# Fitting a minibinder to the endonuclease VapC

How can a small helical protein cover a greasy patch while satisfying the polar and charged groups around it? That is the problem posed by this site on the tRNA(fMet)-specific endonuclease VapC from the PVC group. Every structure and every gain or loss in binding described here comes from computation, with no experiment to confirm it.

Target sequence: MQVMIDTNVLARFADQDSVQHGEAVDSLRQLQAAGHLPVFNPQIKREFLDVAERPKGTGPGRNGLGLSNQQTCELIAQFQDVFGYLADVPAVDEQFDRLHGKYGGGKSVHDLNIVASMLAHGVTSLLTFNDKHFRHLEAEGISVQTPQQYVAADQQTESGD

Starting binder: MSEVERAFEEVAEAFPGNKRQAIIFARILFQLEAFRIKNPEDAEKFRAEIDRVAKKAEKEAER

Predicted complex (target, then binder):
Amino acid sequence: MQVMIDTNVLARFADQDSVQHGEAVDSLRQLQAAGHLPVFNPQIKREFLDVAERPKGTGPGRNGLGLSNQQTCELIAQFQDVFGYLADVPAVDEQFDRLHGKYGGGKSVHDLNIVASMLAHGVTSLLTFNDKHFRHLEAEGISVQTPQQYVAADQQTESGD
Amino acid sequence: MSEVERAFEEVAEAFPGNKRQAIIFARILFQLEAFRIKNPEDAEKFRAEIDRVAKKAEKEAER
Repeated sequence: MQVMIDTNVLARFADQDSVQHGEAVDSLRQLQAAGHLPVFNPQIKREFLDVAERPKGTGPGRNGLGLSNQQTCELIAQFQDVFGYLADVPAVDEQFDRLHGKYGGGKSVHDLNIVASMLAHGVTSLLTFNDKHFRHLEAEGISVQTPQQYVAADQQTESGD
Repeated sequence: MSEVERAFEEVAEAFPGNKRQAIIFARILFQLEAFRIKNPEDAEKFRAEIDRVAKKAEKEAER
């Protein structure tokens, strides 16, 4: 199964100093061990590139990874080589227009496009630290989990295997 | 046998049913370690070792 990986998960995965780094690593490791494929789309790629090159530290505007452009290019190439890449297709824009008409815009417009990309590609699972931003979109037939929720659920013994 | 090779083997054992995925995952984690090395020559040596070990592991996993 393909699992859409939100930008914040990729960012915590790439940030060894984050208190959420371990959860991001563990959830991605367990997805792959279960035979699932982490995937991302052009929007998430662009959002990651922006975060990666921001300064690292405390204070306004210092919420990035502090990577050089060369380091960022190397890392995103590895992500695209290791994970699945779901290119934009016309169906993404069709789904986005439908979702925007149903749910409206405001500050959640970019979240609608993540879900639009999922629906256009037949992806029903989203991994994100911002699960609350997507709860109302589960009505569209997607399942939303945080890395911590995924790890906890996977620790349950699978009955019926 | 280098520390990188040992670490790759440890990661591969954690994913016994999908060695190719384990190798790829480990490669990314080591690349993040390489980004923290300040001396450019040391960083390049470490990066070259990662590449060598990953390619060796990928070749073995494709049999």

The binder's second helix lays Phe25, Ile28 and Leu29 against target Phe13, while Arg36 forms a salt bridge with target Asp17. Each step mutates the parent sequence, meaning the best design so far. Target residues are always identified as such, and all others belong to the binder.

## The loop and the start of helix 2

What does Pro16Thr do in the loop before helix 2? The variant is a comparable predicted binder, and the parent sequence stays. Proline has no lasting target contact, and threonine only grazes target Ala33. Phe15 loses that alanine and Phe25 exchanges some partners, with no evident net effect.

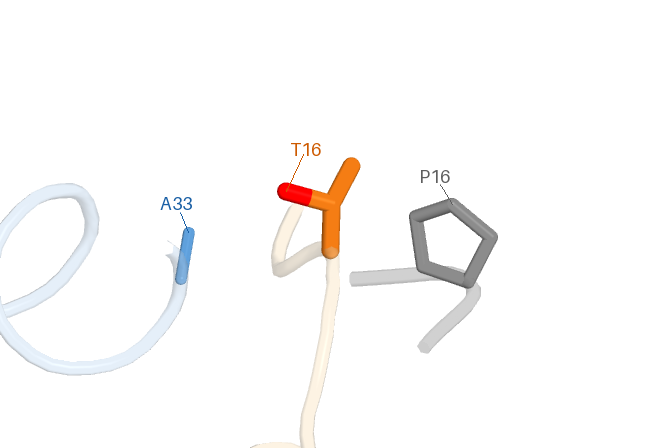
Pro16Thr near target Ala33, with the old binder overlaid on the new pose, the old side chain gray, the new one orange and the target blue. Dashes in these pictures mark polar contacts in a single prediction; the text goes by what most predictions agree on, which may be fewer bonds.

How does Gln21Ala, early in helix 2, fare? Predicted binding is essentially unchanged, so the mutation is left behind. Both side chains merely brush target Gln32 and Val82, suggesting that the glutamine contributes little.

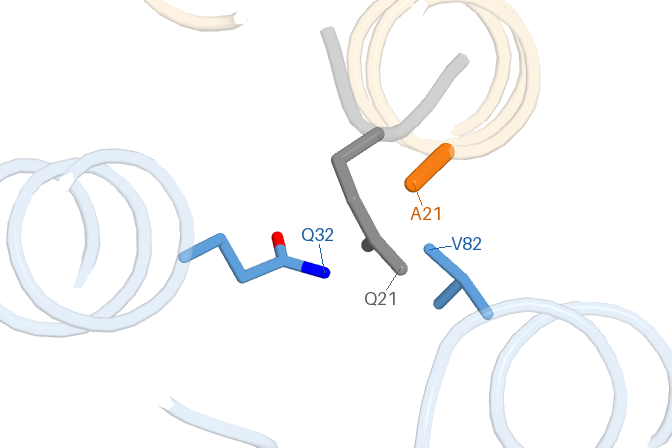
Gln21Ala beside target Gln32 and Val82.

What about Gln21Arg at the same position? This is a better predicted binder and becomes the parent sequence. Where glutamine hardly reaches, arginine lies against target Gln32 and hydrogen bonds to it. Its length and hydrogen bond donors probably give it a hold that neither glutamine nor alanine achieves.

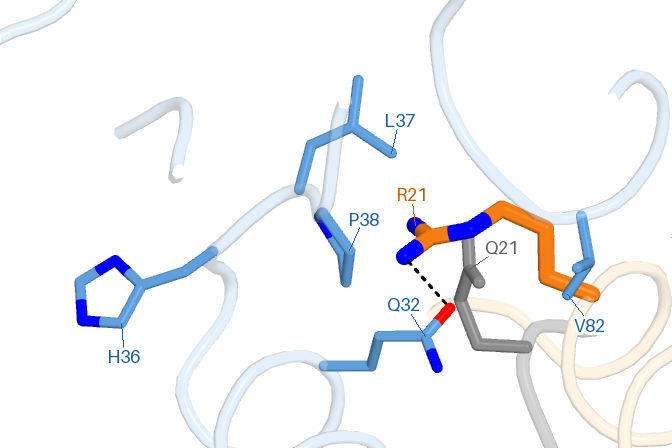
Gln21Arg with target Gln32, His36, Leu37, Pro38 and Val82.

## Along helix 2 and its flanks

What follows from Phe25Tyr and Phe30Leu, both in helix 2? Together they give a much better predicted binder, and both are carried forward. Tyr25 keeps target Phe13, Leu28 and Val82, gives up target Val25 and Arg29, and gains target Phe83. In the loop, Phe15 now reaches target Leu28 and Pro16 meets target Ala33. Position 30 has no steady contact either way, so a reseated aromatic ring is the likelier cause, though the pair is not separated.

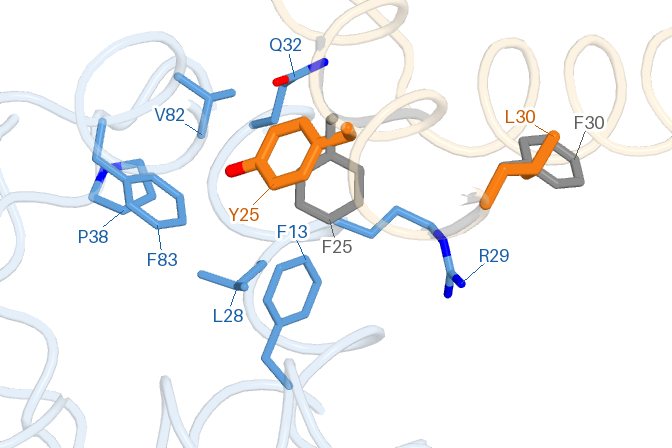
Phe25Tyr and Phe30Leu, with target residues including Phe13, Leu28, Val82 and Phe83.

How does the design respond to Leu32Asn and Arg36Met in helix 2, plus Arg47Glu in helix 3? It becomes a far poorer predicted binder. No reliable bound arrangement emerges, so only the old contacts offer clues. Leu32 sits against target Ala14, Gln16 and Leu75, Arg36 pairs with target Asp17, and Arg47 lies near target Glu74. Lost hydrophobic contact, a lost salt bridge and new repulsion could all contribute.

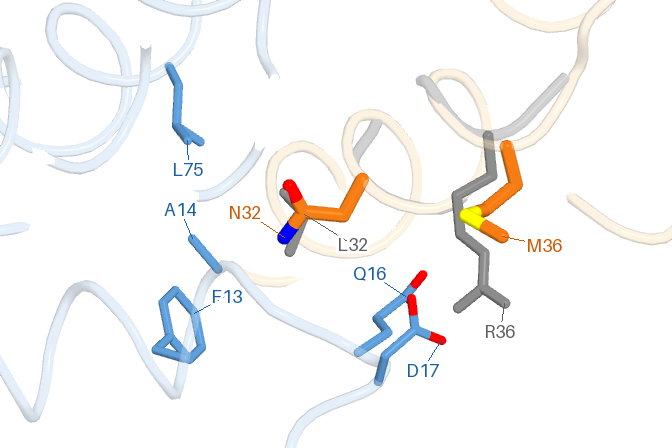
Leu32Asn and Arg36Met overlaid on the earlier pose, near target Ala14, Gln16, Asp17 and Leu75.

What does one added hydroxyl, Phe15Tyr, do in the loop? The result is a much poorer predicted binder. Tyrosine still meets target Arg29 and Gln32, with a backbone hydrogen bond to the latter, but loses target Leu28. A polar ring tip seems ill suited to that hydrophobic neighbor.

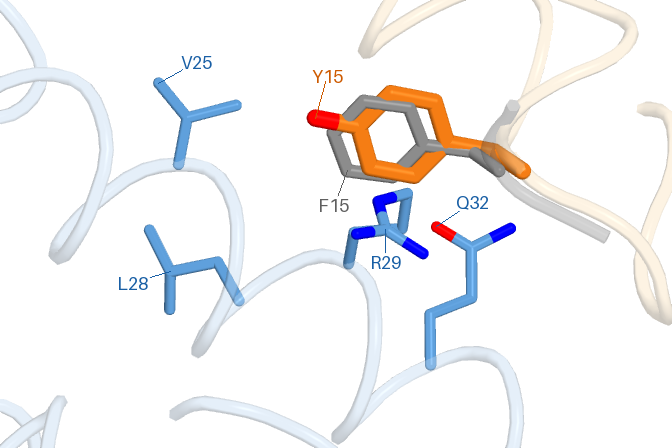
Phe15Tyr among target Val25, Leu28, Arg29 and Gln32.

How does Ala22Val in helix 2 compare with the parent sequence? It is a poorer predicted binder. Either residue only skims target Gln32, but Phe15 loses target Leu28 and Gln32, and Leu29 loses target Val25. The branched side chain may nudge its neighbors out of place, outweighing a hydrogen bond gained between Arg21 and target Gln32.

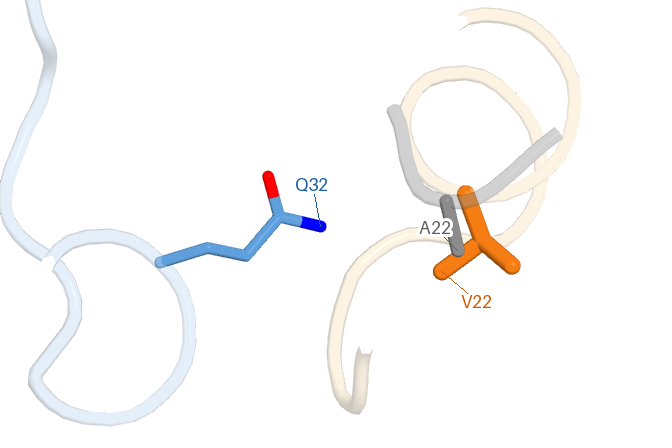
Ala22Val next to target Gln32.

What happens when the reversion Tyr25Phe accompanies Arg36Lys? A far poorer predicted binder results. Lysine keeps the salt bridge to target Asp17 but drops target Gln16. Phe25 adds target Val25 and Arg29 to the tyrosine's partners, yet the loop lets go of target Leu28 and Ala33. This fits the idea that Tyr25 helps seat the loop, although the lysine may share the blame.

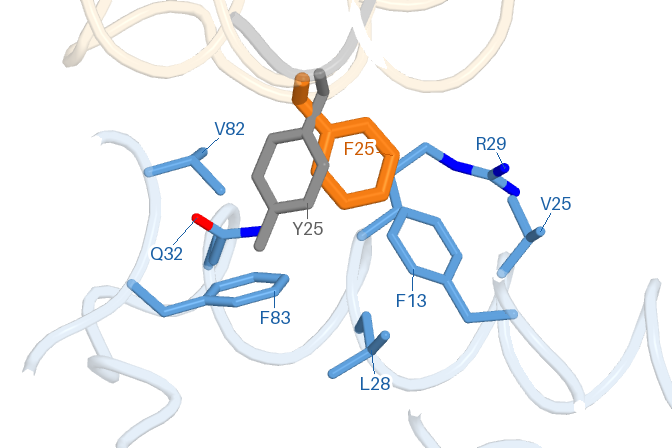
Tyr25Phe with target Phe13, Val25, Leu28, Arg29 and Phe83.

What is the effect of Gln31Thr, midway along helix 2? It yields a better predicted binder, the new parent sequence. Both residues make only glancing contact with target Glu74 and Gln78, so the benefit looks indirect. Arg27 now rests against target Gln78, Ile28 gains a backbone hydrogen bond with it, and Arg21 bonds to target Gln32. The shorter side chain may let the helix settle closer.

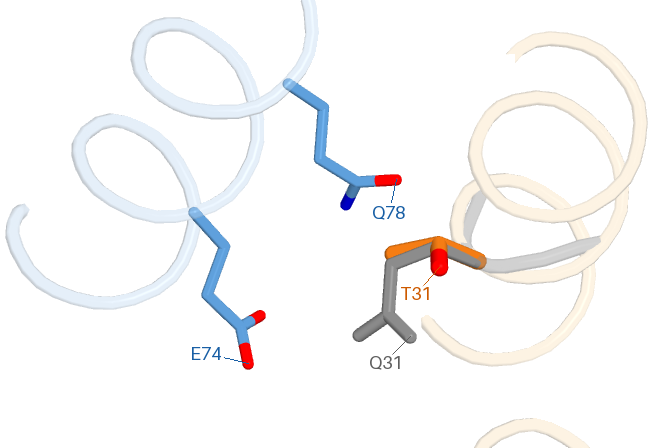
Gln31Thr beside target Glu74 and Gln78.

Where do Pro16Arg in the loop and Arg36His late in helix 2 lead? They make a much poorer predicted binder. Arg16 gives up proline's contact with target Ala33 and its backbone hydrogen bond to target Gln32. Histidine, shorter than arginine and mostly neutral, hydrogen bonds to target Gln16 but forfeits the salt bridge to target Asp17. Either loss could account for the decline.

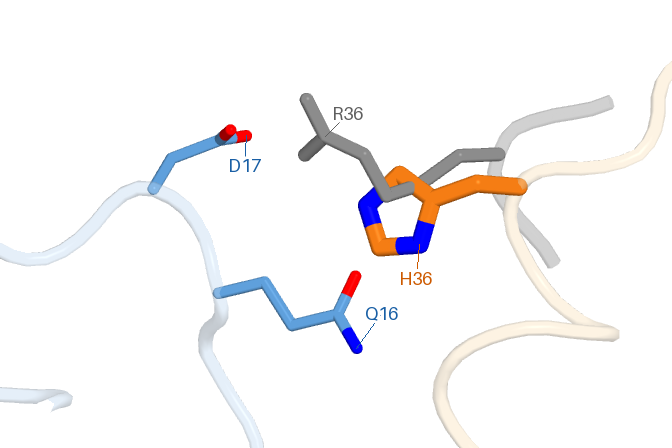
Arg36His near target Gln16 and Asp17.

What comes of Ile28Thr with Phe35Asn, both in helix 2? This variant is a far poorer predicted binder. Thr28 retains target Phe13 and Phe79 but loses target Gln78, while Asn35 retains target Gln71 but loses target Leu67. Smaller, more polar side chains presumably cover this hydrophobic stretch less well, and loop contacts also slip.

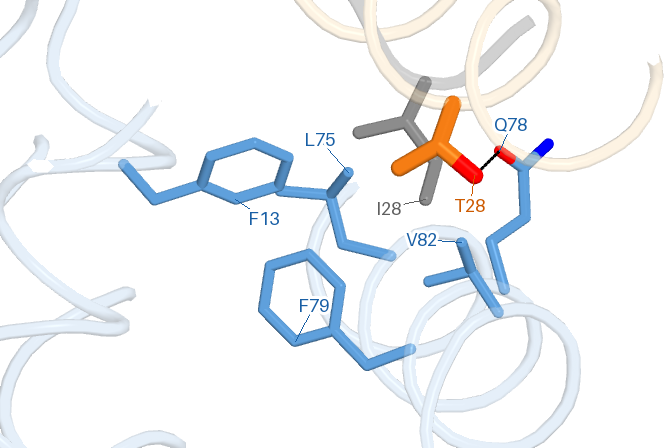
Ile28Thr among target Phe13, Leu75, Gln78, Phe79 and Val82.

And if Ile28Glu is combined with Phe15Tyr? The pair gives a much poorer predicted binder, for which no dependable complex is modelled. Ile28 normally nestles against target Phe13 and Phe79, where burying a carboxylate should be costly. Phe15Tyr is already damaging alone, however, so the glutamate's share is unknown.

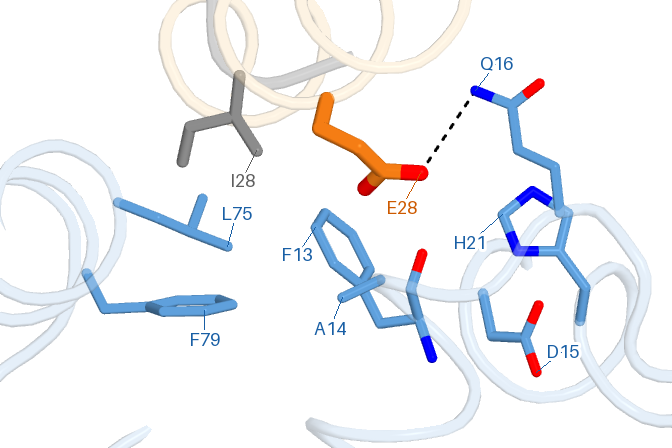
Ile28Glu with target residues including Phe13, Leu75 and Phe79.

## The rim of the patch and the supporting helices

What does Arg47Glu in helix 3 do by itself? The charge reversal produces a far poorer predicted binder. In the current parent sequence, Arg47 forms a salt bridge with target Glu74, and the mutation puts two negative charges close together. The loop also loses contacts, suggesting that repulsion shifts the whole binder.

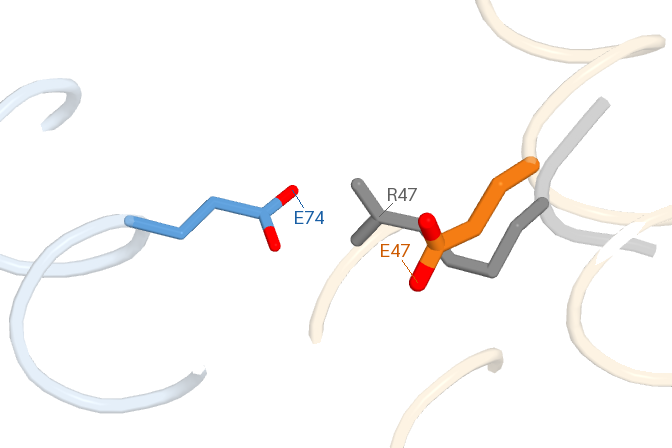
Arg47Glu opposite target Glu74.

How does Arg47Asn fare alongside Ala22Ser and Ile24Met in helix 2? The variant is neither a better nor a poorer predicted binder, and the parent sequence stands. Ser22 gains a hydrogen bond to target Gln32, Met24 meets target Asp81 and Val82 as isoleucine does, and Asn47 abandons target Glu74. Unless the other mutations compensate, avoiding repulsion at position 47 appears to matter more than keeping the salt bridge.

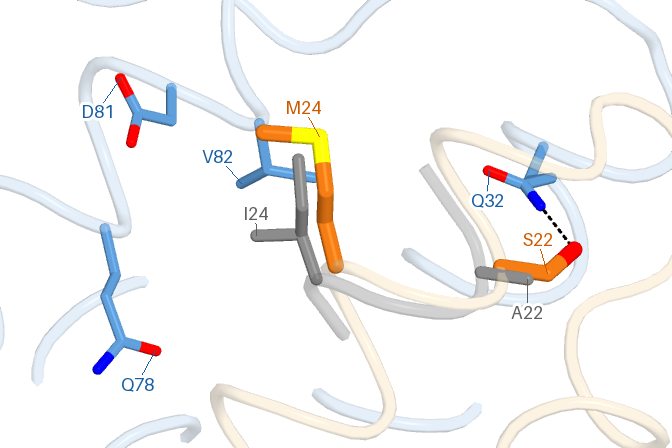
Ile24Met and Ala22Ser with target Gln32, Gln78, Asp81 and Val82.

What does Leu32Phe do late in helix 2? It makes the design a much poorer predicted binder. The ring keeps target Ala14 but trades target Gln16 and Leu75 for target Asp15 and Leu67. Both side chains are hydrophobic, so leucine's shape probably fits this spot more closely.

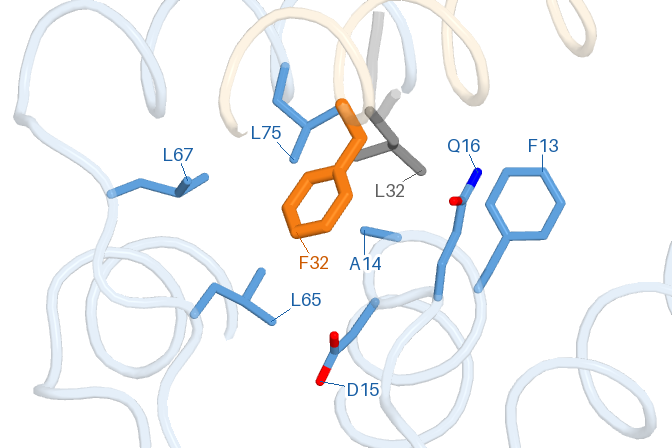
Leu32Phe among target Ala14, Asp15, Gln16, Leu67 and Leu75.

What results from Asn18Asp in the loop with Ile24Gly and Leu29Met in helix 2? The combination is a better predicted binder, and all three enter the parent sequence. Asp18 preserves the backbone hydrogen bond to target Gln32. Gly24 surrenders most of isoleucine's contact with target Asp81 and Val82, while flexible Met29 keeps target Phe13 and adds target Val25. Arg21 moves from target Val82 to target Leu37, Ile28 gains target Val82, and Thr31 settles against target Gln78. The helix seems to reseat, but no single mutation can take the credit.

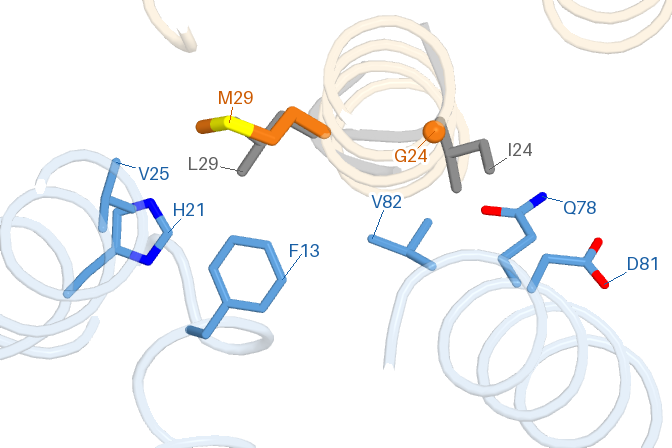
Leu29Met and Ile24Gly with target Phe13, Val25, Asp81 and Val82.

What is the consequence of Ala26Gly in helix 2? A far poorer predicted binder emerges. Neither residue steadily touches the target, so direct contacts do not explain it. A glycine so near Gly24 may loosen the helix, which would fit the loop's lost contacts with target Leu28, Gln32 and Ala33.

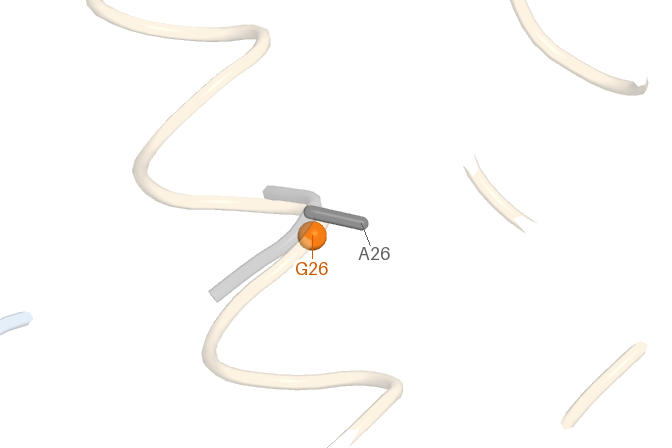
Ala26Gly, with no target residue close enough to draw.

How do Ala14Ser in helix 1 and Leu32Phe and Glu33Asp in helix 2 perform together? They give a much poorer predicted binder. Ser14 still hydrogen bonds to target Arg29, but Phe32 again leaves target Gln16 and Leu75, and the shorter Asp33 loses the hydrogen bond to target Gln16. Given its earlier effect alone, Leu32Phe may be explanation enough.

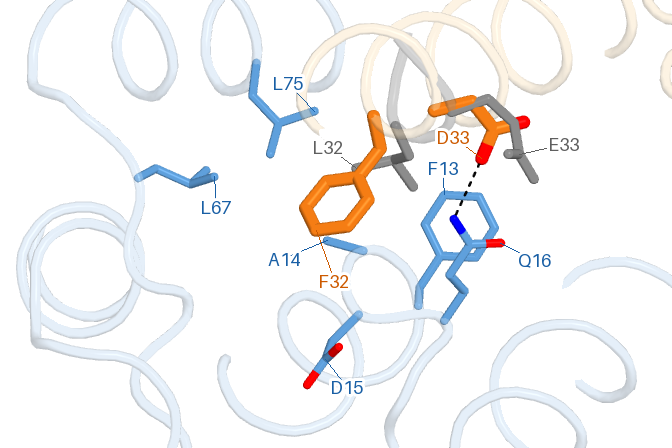
Leu32Phe and Glu33Asp near target Ala14, Gln16, Leu67 and Leu75.

What about Ala12Val in helix 1, Asn39Ser in the loop after helix 2 and Asp51Glu in helix 3? This is an equivalent predicted binder, so the parent sequence is retained. None of these positions holds a target contact before or after, which plausibly explains the tolerance.

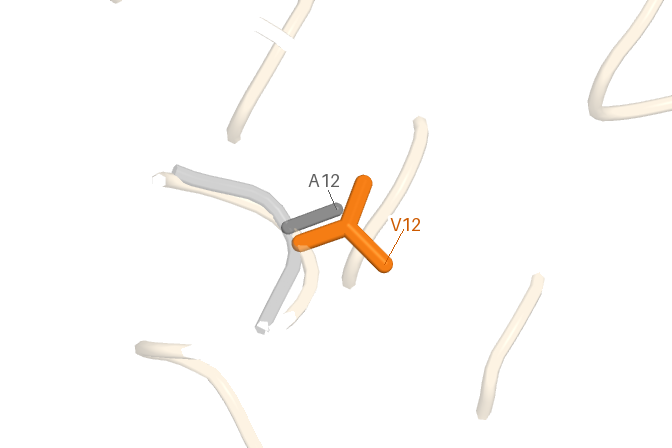
Ala12Val, with no target residue within drawing range.

## The whole interface

The best design is the one produced by Asn18Asp, Ile24Gly and Leu29Met, which also carries Gln21Arg, Phe25Tyr, Phe30Leu and Gln31Thr. It is a far better predicted binder than the starting design, and its interface is modelled with confidence.

Final binder: MSEVERAFEEVAEAFPGDKRRAIGYARIMLTLEAFRIKNPEDAEKFRAEIDRVAKKAEKEAER

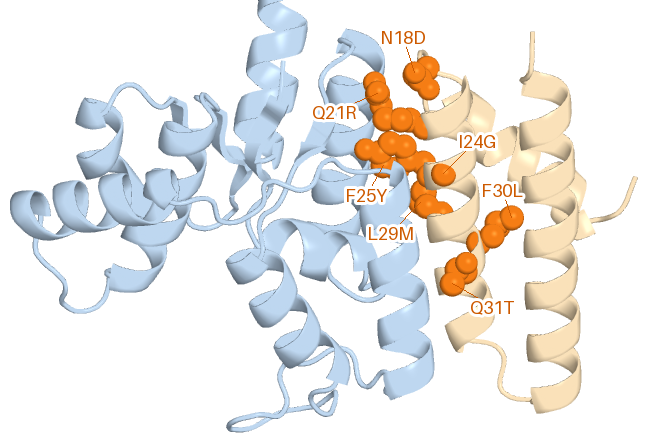
The final complex, with the target pale blue, the binder pale orange and side chains that differ from the start as orange spheres.

The predictions favor a helix with a closely fitted hydrophobic face: Tyr25, Ile28 and Met29 around target Phe13, followed by Leu32 and Phe35 over target Leu75. The case for leucine at 32 rests on a single mutation, whereas the others are changed only in combinations. In the loop, position 15 favors phenylalanine, whose contact with target Leu28 disappears in many poorer predicted binders.

At the rim, the predictions favor Arg21 reaching target Gln32, a compact Thr31 beside target Gln78 and, less certainly, Arg36 paired with target Asp17. They argue against tyrosine at 15, valine at 22, glycine at 26, phenylalanine at 32 and a negative charge at 47 facing target Glu74. Small polar or charged replacements at 28, 32 and 35 are probably best avoided too.